Designing a nanobody against a Streptomyces anti-anti-sigma factor

A phenylalanine in a loop marks the binding site on this target, an anti-anti-sigma factor from Streptomyces. Nearby lie aspartates and a largely hydrophobic helix bearing an arginine.

Target sequence: MTMYDAVTTGDDASREPEPKQRESGADDAPSPVSRERRDGTELLTLSGDLDLDVVEEIVPVLEAALAAQSGGLVIDLSGVTFADSSALNMLLRTHARTKLYLGGPLQPVVRRLFEITGIESVLNLHDSAAAALEAAGRARP

Starting nanobody: QLQLVESGGGLVQAGGSMRLSCAASRNIIDYIMGWHRQAPGKQRELVAKILSEFTLYADSVKGRFTISRDNTKNTVYLQMNSLKVEDTAVYYCAASSIFVPKRYWGQGTQVTVSS

The predicted pose of the binder on its target:
């Protein structure tokens, strides 16, 4: 099993221990992201706690979806149980690169994070992935 | 910069209890606070995190551990009950800013659970 995530050693007093390694029953850990094409639109479904390490696992899948899409991307957030600013930054960067449609409903802690940061005024949040897919389909050239 | 200092670790018998504290050098209201742990030879893993009143626990500790925070003291706690030998690890306090992708770590405190 390949070790670990690198830990950050910044200029501040915080210290980072050894890089994180995934040590699990190797074949069964649920993926934080799945990708499919639905109704002509790339759809990513995210689940679980989206912290920095998980976001690093998602980014390659996101990049592949961005390379394959031609008019927008739908991200279903309904399975996200917790998130942090790395997840929000990922969404903002994606928004800057394509027409991004987000599917809710947001779980309570994620909605709270969106409210505190004000990010929902920037992002295109829909009541469901189905509604987001409909919106993306209507906007396709 | 945010400094985090853990305390409260030590040696405890299986079945016992222990409370860890993490003192932050400034206001933590706009941070997701958490505890992670790393056992020898293993990857660091999330134990618990808290944002406002919302908490998340690793399945391995759910029902036994409780994270809490006191924003007036800039302190986060981990109450650990019904401790098991497999809870032996270095426990790290973590803070993630909710506004920028910046994460801070403490230096860690050792928890050793003997049978």
């Amino acid at each position: 099993m390949t070790m670990y995530d690198a830990v950050t050693t910044g200029d501040d007093a915080s210290r980072e221990p050894e890089p994180k390694q995934r040590e699990s029953g190797a074949d069964d850990a649920p993926s934080p992201v799945s990708r499919e094409r639905r109704d002509g639109t790339e759809l990513l479904t995210l689940s679980g706690d989206l912290d920095l390490d998980v976001v690093e696992e998602i980014v390659p899948v996101l990049e592949a979806a961005l390379a394959a899409q031609s008019g927008g991307l739908v991200i279903d957030l309904s399975g996200v149980t917790f998130a942090d600013s790395s997840a929000l930054n990922m969404l903002l960067r994606t928004h800057a690169r394509t027409k991004l449609y987000l599917g809710g409903p947001l779980q309570p802690v994620v909605r709270r994070l969106f409210e505190i940061t004000g990010i929902e005024s920037v992002l295109n949040l829909h009541d469901s992935a189905a509604a987001a897919l409909e919106a993306a389909g209507r906007a396709r050239p | 910069q945010l400094q985090l200092v853990e305390s409260g670790g030590g040696l405890v018998q299986a079945g016992g209890s222990m409370r860890l504290s993490c003192a932050a050098s400034r206001n933590i209201i706009d941070y997701i606070m958490g505890w992670h742990r790393q056992a020898p030879g293993k990857q660091r893993e999330l134990v618990a995190k808290i944002l406002s009143e919302f908490t998340l626990y690793a399945d391995s500790v759910k029902g036994r551990f409780t994270i809490s925070r006191d924003n007036t003291k800039n302190t986060v706690y981990l109450q650990m009950n019904s401790l098991k030998v497999e809870d032996t690890a270095v426990y790290y306090c973590a803070a993630s800013s909710i506004f920028v992708p910046k994460r801070y770590w403490g230096q860690g405190t050792q928890v050793t659970v003997s049978s």

All structures and effects on binding here are computed predictions, not measurements. Residues are numbered sequentially along each chain, without an antibody numbering scheme.

Initially, the target's Phe82 is surrounded by the binder's Ile32 in CDR1 and Lys49, Leu51 and Leu56 in CDR2. Each substitution is made in the working design, the best nanobody so far.

1. Problem: Is binding gained or reduced with Phe54Tyr? Solution: Gained, by prediction, and this becomes the working design. Both rings at this CDR2 position rest against the target's helical Pro108, Val109 and Arg112. The added hydroxyl may suit the polar surroundings of the arginine, but the unchanged contacts do not explain the gain.

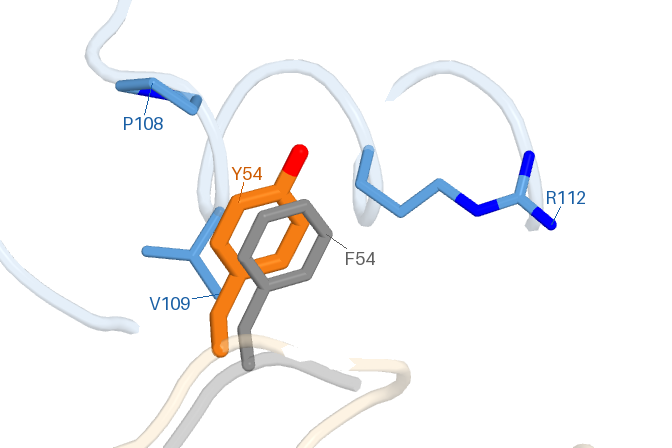
Phe54Tyr beside target Pro108, Val109 and Arg112, with the old side chain gray, the new one orange and target residues blue. Throughout, dashed lines are the polar contacts of just the one model drawn; the description keeps to bonds found in a majority of the models.

2. Problem: Could Ser96Ile weaken the interaction with the target? Solution: Yes, it is predicted to weaken it greatly, so serine stays. Ser96 in CDR3 has no lasting target contact, yet the variant cannot be placed reliably. A bulky, branched side chain may distort the loop and displace neighbors that do reach the target.

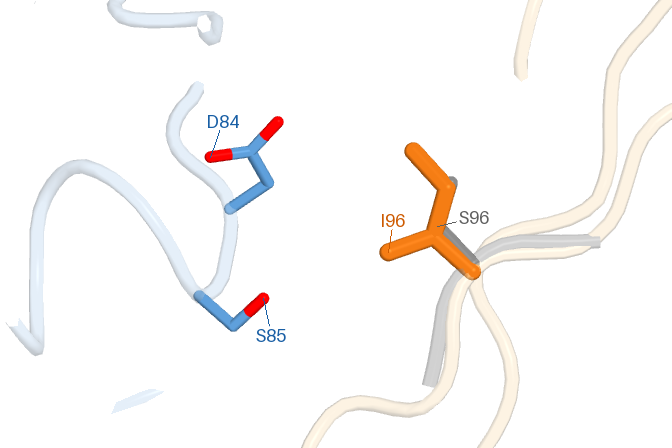
Ser96Ile with target Asp84 and Ser85.

3. Problem: Does Thr55Ile tend to improve or spoil binding? Solution: It seems to do neither in the model, and threonine is kept. The binder shifts, but either CDR2 side chain only grazes the target's Phe82, so the extra hydrophobic surface probably finds little to cover.

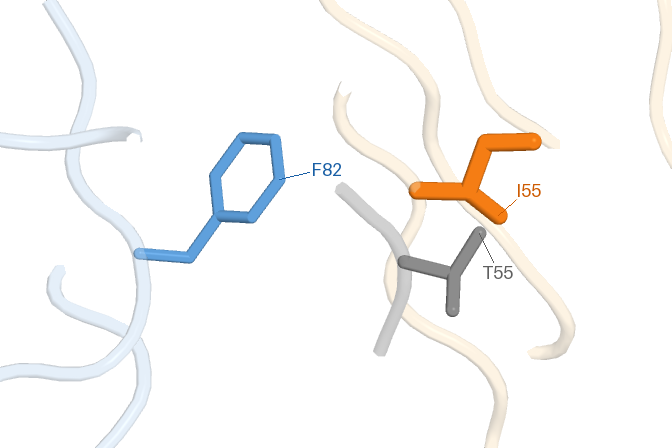
Thr55Ile with target Phe82.

4. Problem: Does Phe99Arg bring about stronger binding than the working design's? Solution: No, predicted binding weakens, and phenylalanine remains. Phe99 in CDR3 lies against the target's Thr117, whereas arginine meets the target's Phe82 in a different binding arrangement. A flexible, charged side chain seems a poor replacement for a ring against the helix.

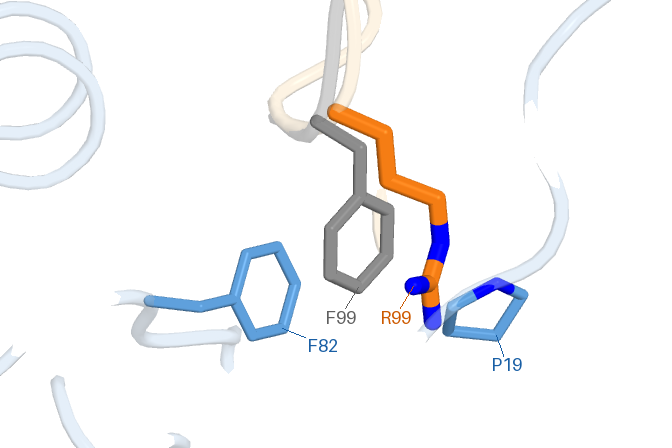
Phe99Arg with target Pro19 and Phe82.

5. Problem: Does the Arg103Asn variant still hold onto the target as well as before? Solution: No, it is expected to hold on far less well and is set aside. Arg103 in CDR3 only brushes the target's Met3, Ser14 and Leu52, yet with asparagine no dependable complex emerges. Such light contacts do not account for the loss.

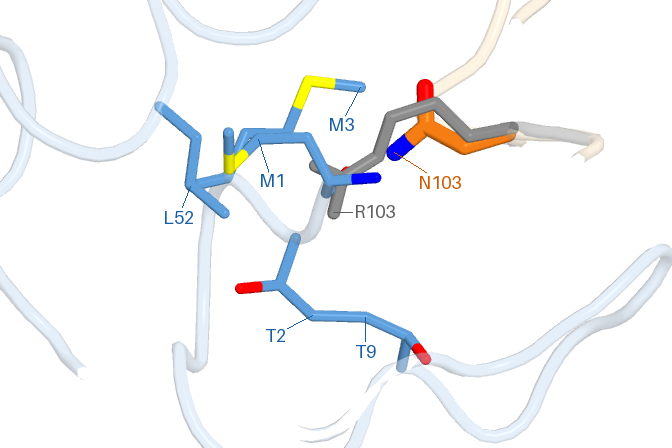
Arg103Asn with target Met3, Thr9 and Leu52.

6. Problem: Is binding gained or reduced with Ile98Val? Solution: The model predicts a gain, and valine is carried forward. Isoleucine in CDR3 contacts the target's Leu113 and Ile116, while valine contacts Leu113 and Thr117. The binder's Ser52 also gains a hydrogen bond to the target's Arg112. The smaller hydrophobic side chain may let both loops settle better against the helix.

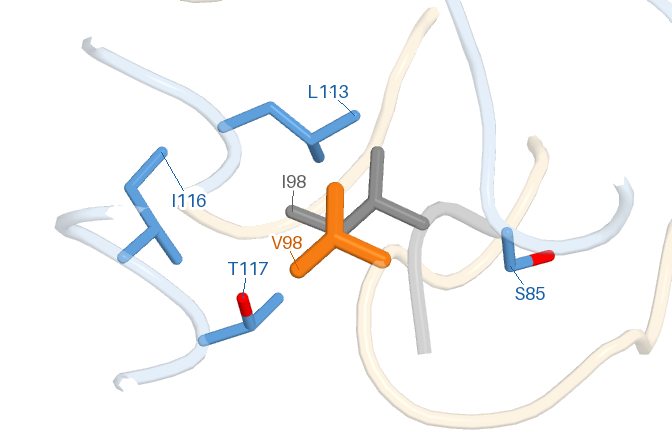
Ile98Val with target Ser85, Leu113, Ile116 and Thr117.

7. Problem: Could Pro101Leu weaken the interaction? Solution: Yes, a severe weakening is predicted, so proline stays. In the working design, Pro101 in CDR3 only skims the target's Ser85, and with leucine the binder's placement becomes uncertain. Proline restricts the backbone, so its value may lie in shaping the loop.

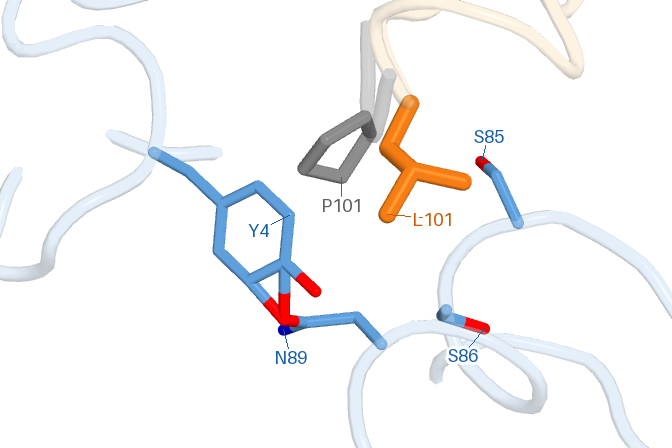
Pro101Leu with target Tyr4, Ser85, Ser86 and Asn89.

8. Problem: Does Ile32Met/Leu56Thr tend to improve or spoil binding? Solution: It spoils predicted binding badly, and neither substitution is kept. Ile32 sits against the target's Phe82 and Asp84, and Leu56 against its Asp49 and Phe82. The variant has no reliable placement. Flexible methionine and small, polar threonine could each loosen the enclosure of Phe82, but their effects cannot be separated.

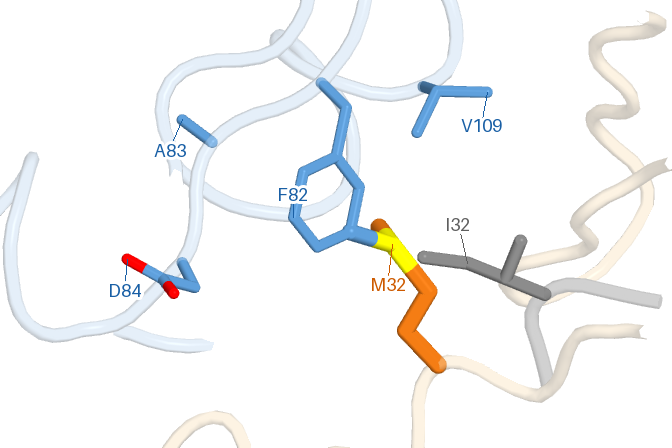
Ile32Met with target Phe82, Ala83, Asp84 and Val109.

9. Problem: Does Leu56Pro bring about stronger binding than the working design's? Solution: No, computed binding weakens sharply, and leucine remains. Its contacts with the target's Asp49 and Phe82 give way to an ill-defined complex. Proline lacks leucine's reach and a backbone amide hydrogen, so it may both uncover the ring and disturb CDR2.

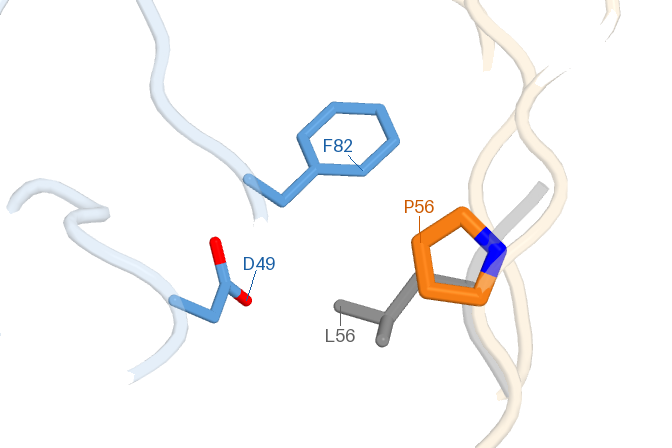
Leu56Pro with target Asp49 and Phe82.

10. Problem: Does the Leu51Val variant hold on as well as before? Solution: No, its modelled hold is much poorer, and it is dropped. Leu51 in CDR2 bridges the target's Phe82, Val109 and Leu113, while the valine variant finds no convincing fit. Valine may be too short to span loop and helix.

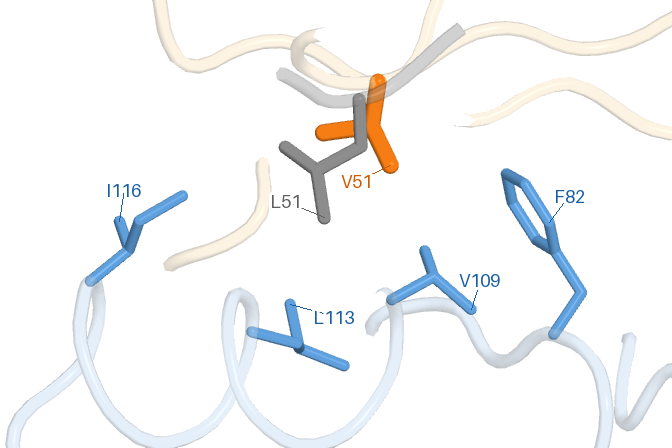
Leu51Val with target Phe82, Val109, Leu113 and Ile116.

11. Problem: Is binding gained or reduced with Leu51Phe? Solution: Greatly reduced, by prediction, so leucine stays again. Where leucine fits among the target's Phe82, Val109 and Leu113, the larger ring yields no trustworthy arrangement. Since smaller and larger hydrophobic residues both fare poorly, this spot appears to select for shape.

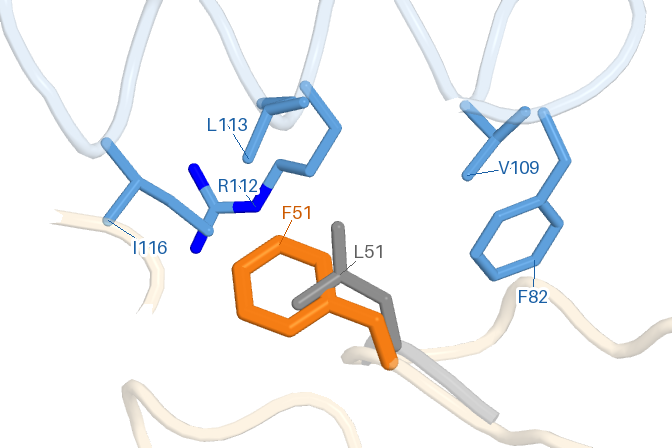
Leu51Phe with target Phe82, Val109, Arg112, Leu113 and Ile116.

12. Problem: Could Lys102Arg weaken the interaction? Solution: Unlikely; it is expected to stay similar, and lysine is retained. Lys102 in CDR3 lightly touches the target's Thr9 and Ser85, and arginine has no consistent partner. The exchange preserves positive charge and probably has little contact to lose.

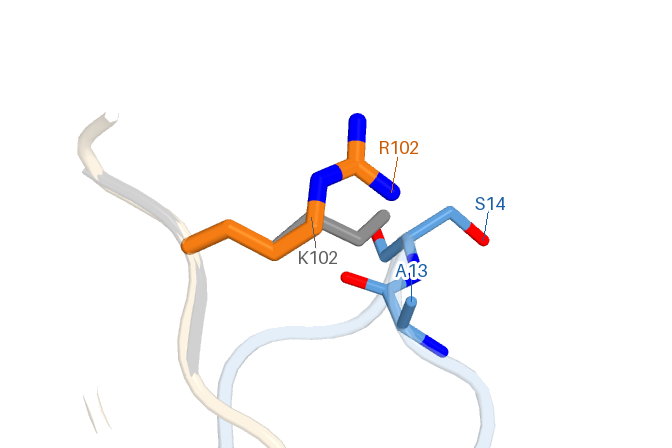
Lys102Arg with target Ala13 and Ser14.

13. Problem: Does Lys49Tyr tend to improve or spoil binding? Solution: It is predicted to spoil it severely, so lysine stays. The binder's Lys49 forms a salt bridge with the target's Asp49 and leans on its Phe82. With tyrosine, the complex cannot be modelled with confidence. Lost charge pairing is a plausible cause, though the ring's bulk may also matter.

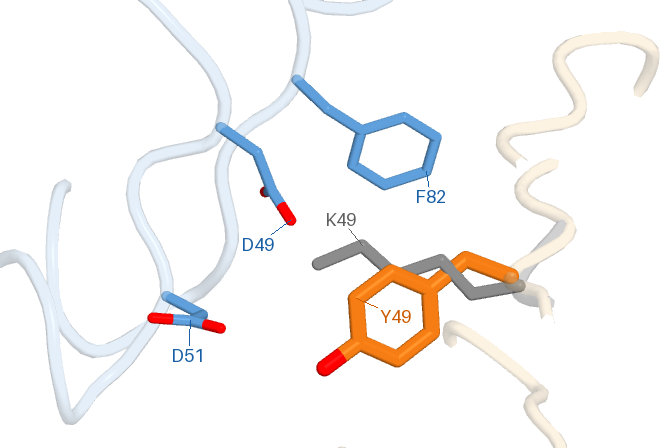
Lys49Tyr with target Asp49, Asp51 and Phe82.

14. Problem: Does Leu56Tyr/Phe99Gln bring about stronger binding than the working design's? Solution: No, predicted binding is far weaker, and both are discarded. Leu56 contacts the target's Asp49 and Phe82, and Phe99 now covers its Ile116 and Thr117. The variant's position is unresolved. Tyrosine might crowd the first patch and polar glutamine might cover the second poorly, but neither is tested alone.

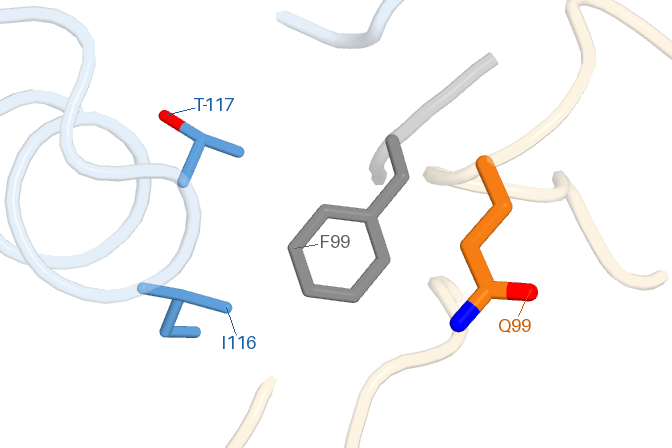
Phe99Gln with target Ile116 and Thr117.

15. Problem: Does the Asp30Tyr/Ser52Asp variant hold on as well as before? Solution: Yes, and even better in the prediction, so both are kept. In CDR1, Asp30 hardly reaches the target's Ile116, whereas tyrosine rests against it. In CDR2, Asp52 turns serine's hydrogen bond with the target's Arg112 into a salt bridge. The binder shifts, and its Val98 loses contact with the target's Thr117. Added hydrophobic contact and charge pairing may both help, but their shares are unknown.

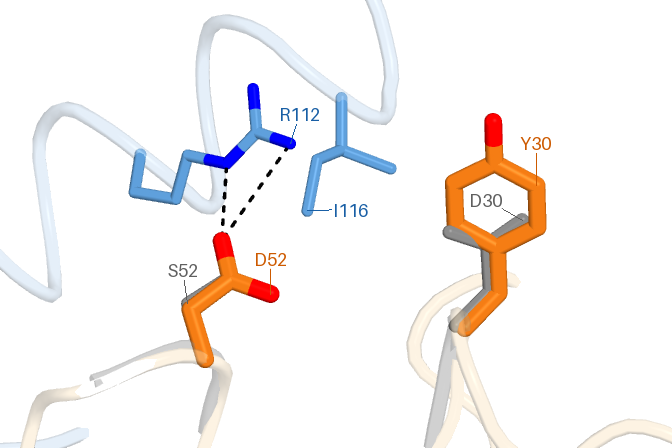
Asp30Tyr/Ser52Asp with target Arg112 and Ile116.

The best design overall carries Asp30Tyr/Ser52Asp/Phe54Tyr/Ile98Val. Its interface is confidently modelled, and it is predicted to bind far better than the starting nanobody.

Final sequence: QLQLVESGGGLVQAGGSMRLSCAASRNIIYYIMGWHRQAPGKQRELVAKILDEYTLYADSVKGRFTISRDNTKNTVYLQMNSLKVEDTAVYYCAASSVFVPKRYWGQGTQVTVSS

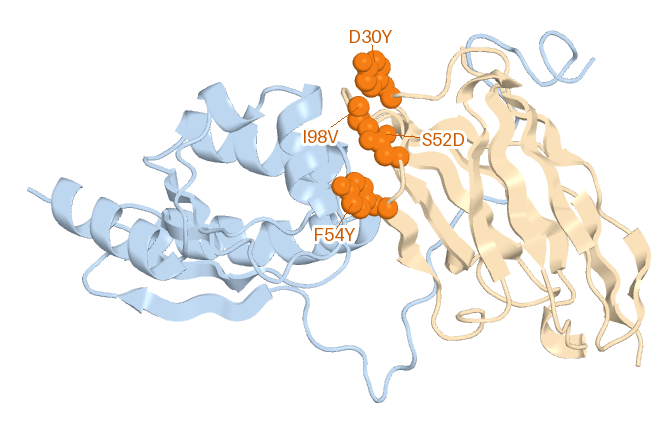
The final complex, with the target pale blue, the binder pale orange and side chains that differ from the start as orange spheres.

The predictions favor a binder that surrounds the target's Phe82 and the adjoining helix with closely fitted aliphatic side chains: Ile32, Leu51 and Leu56. They also favor complementary charges, with binder Lys49 facing target Asp49 and binder Asp52 facing target Arg112. Along the helix they prefer a small hydrophobic Val98 and aromatic Tyr54, Phe99 and Tyr30, although Tyr30 and Asp52 are supported only as a pair.

In CDR3, the backbones of Ser97 and Val100 hydrogen bond to the target's Ser85, and the predictions favor keeping the binder's nearby Ser96, Pro101 and Arg103 despite their sparse contacts. They argue against resizing the binder's Leu51, placing proline at 56 or arginine at 99, and trading the charge of Lys49 for a ring.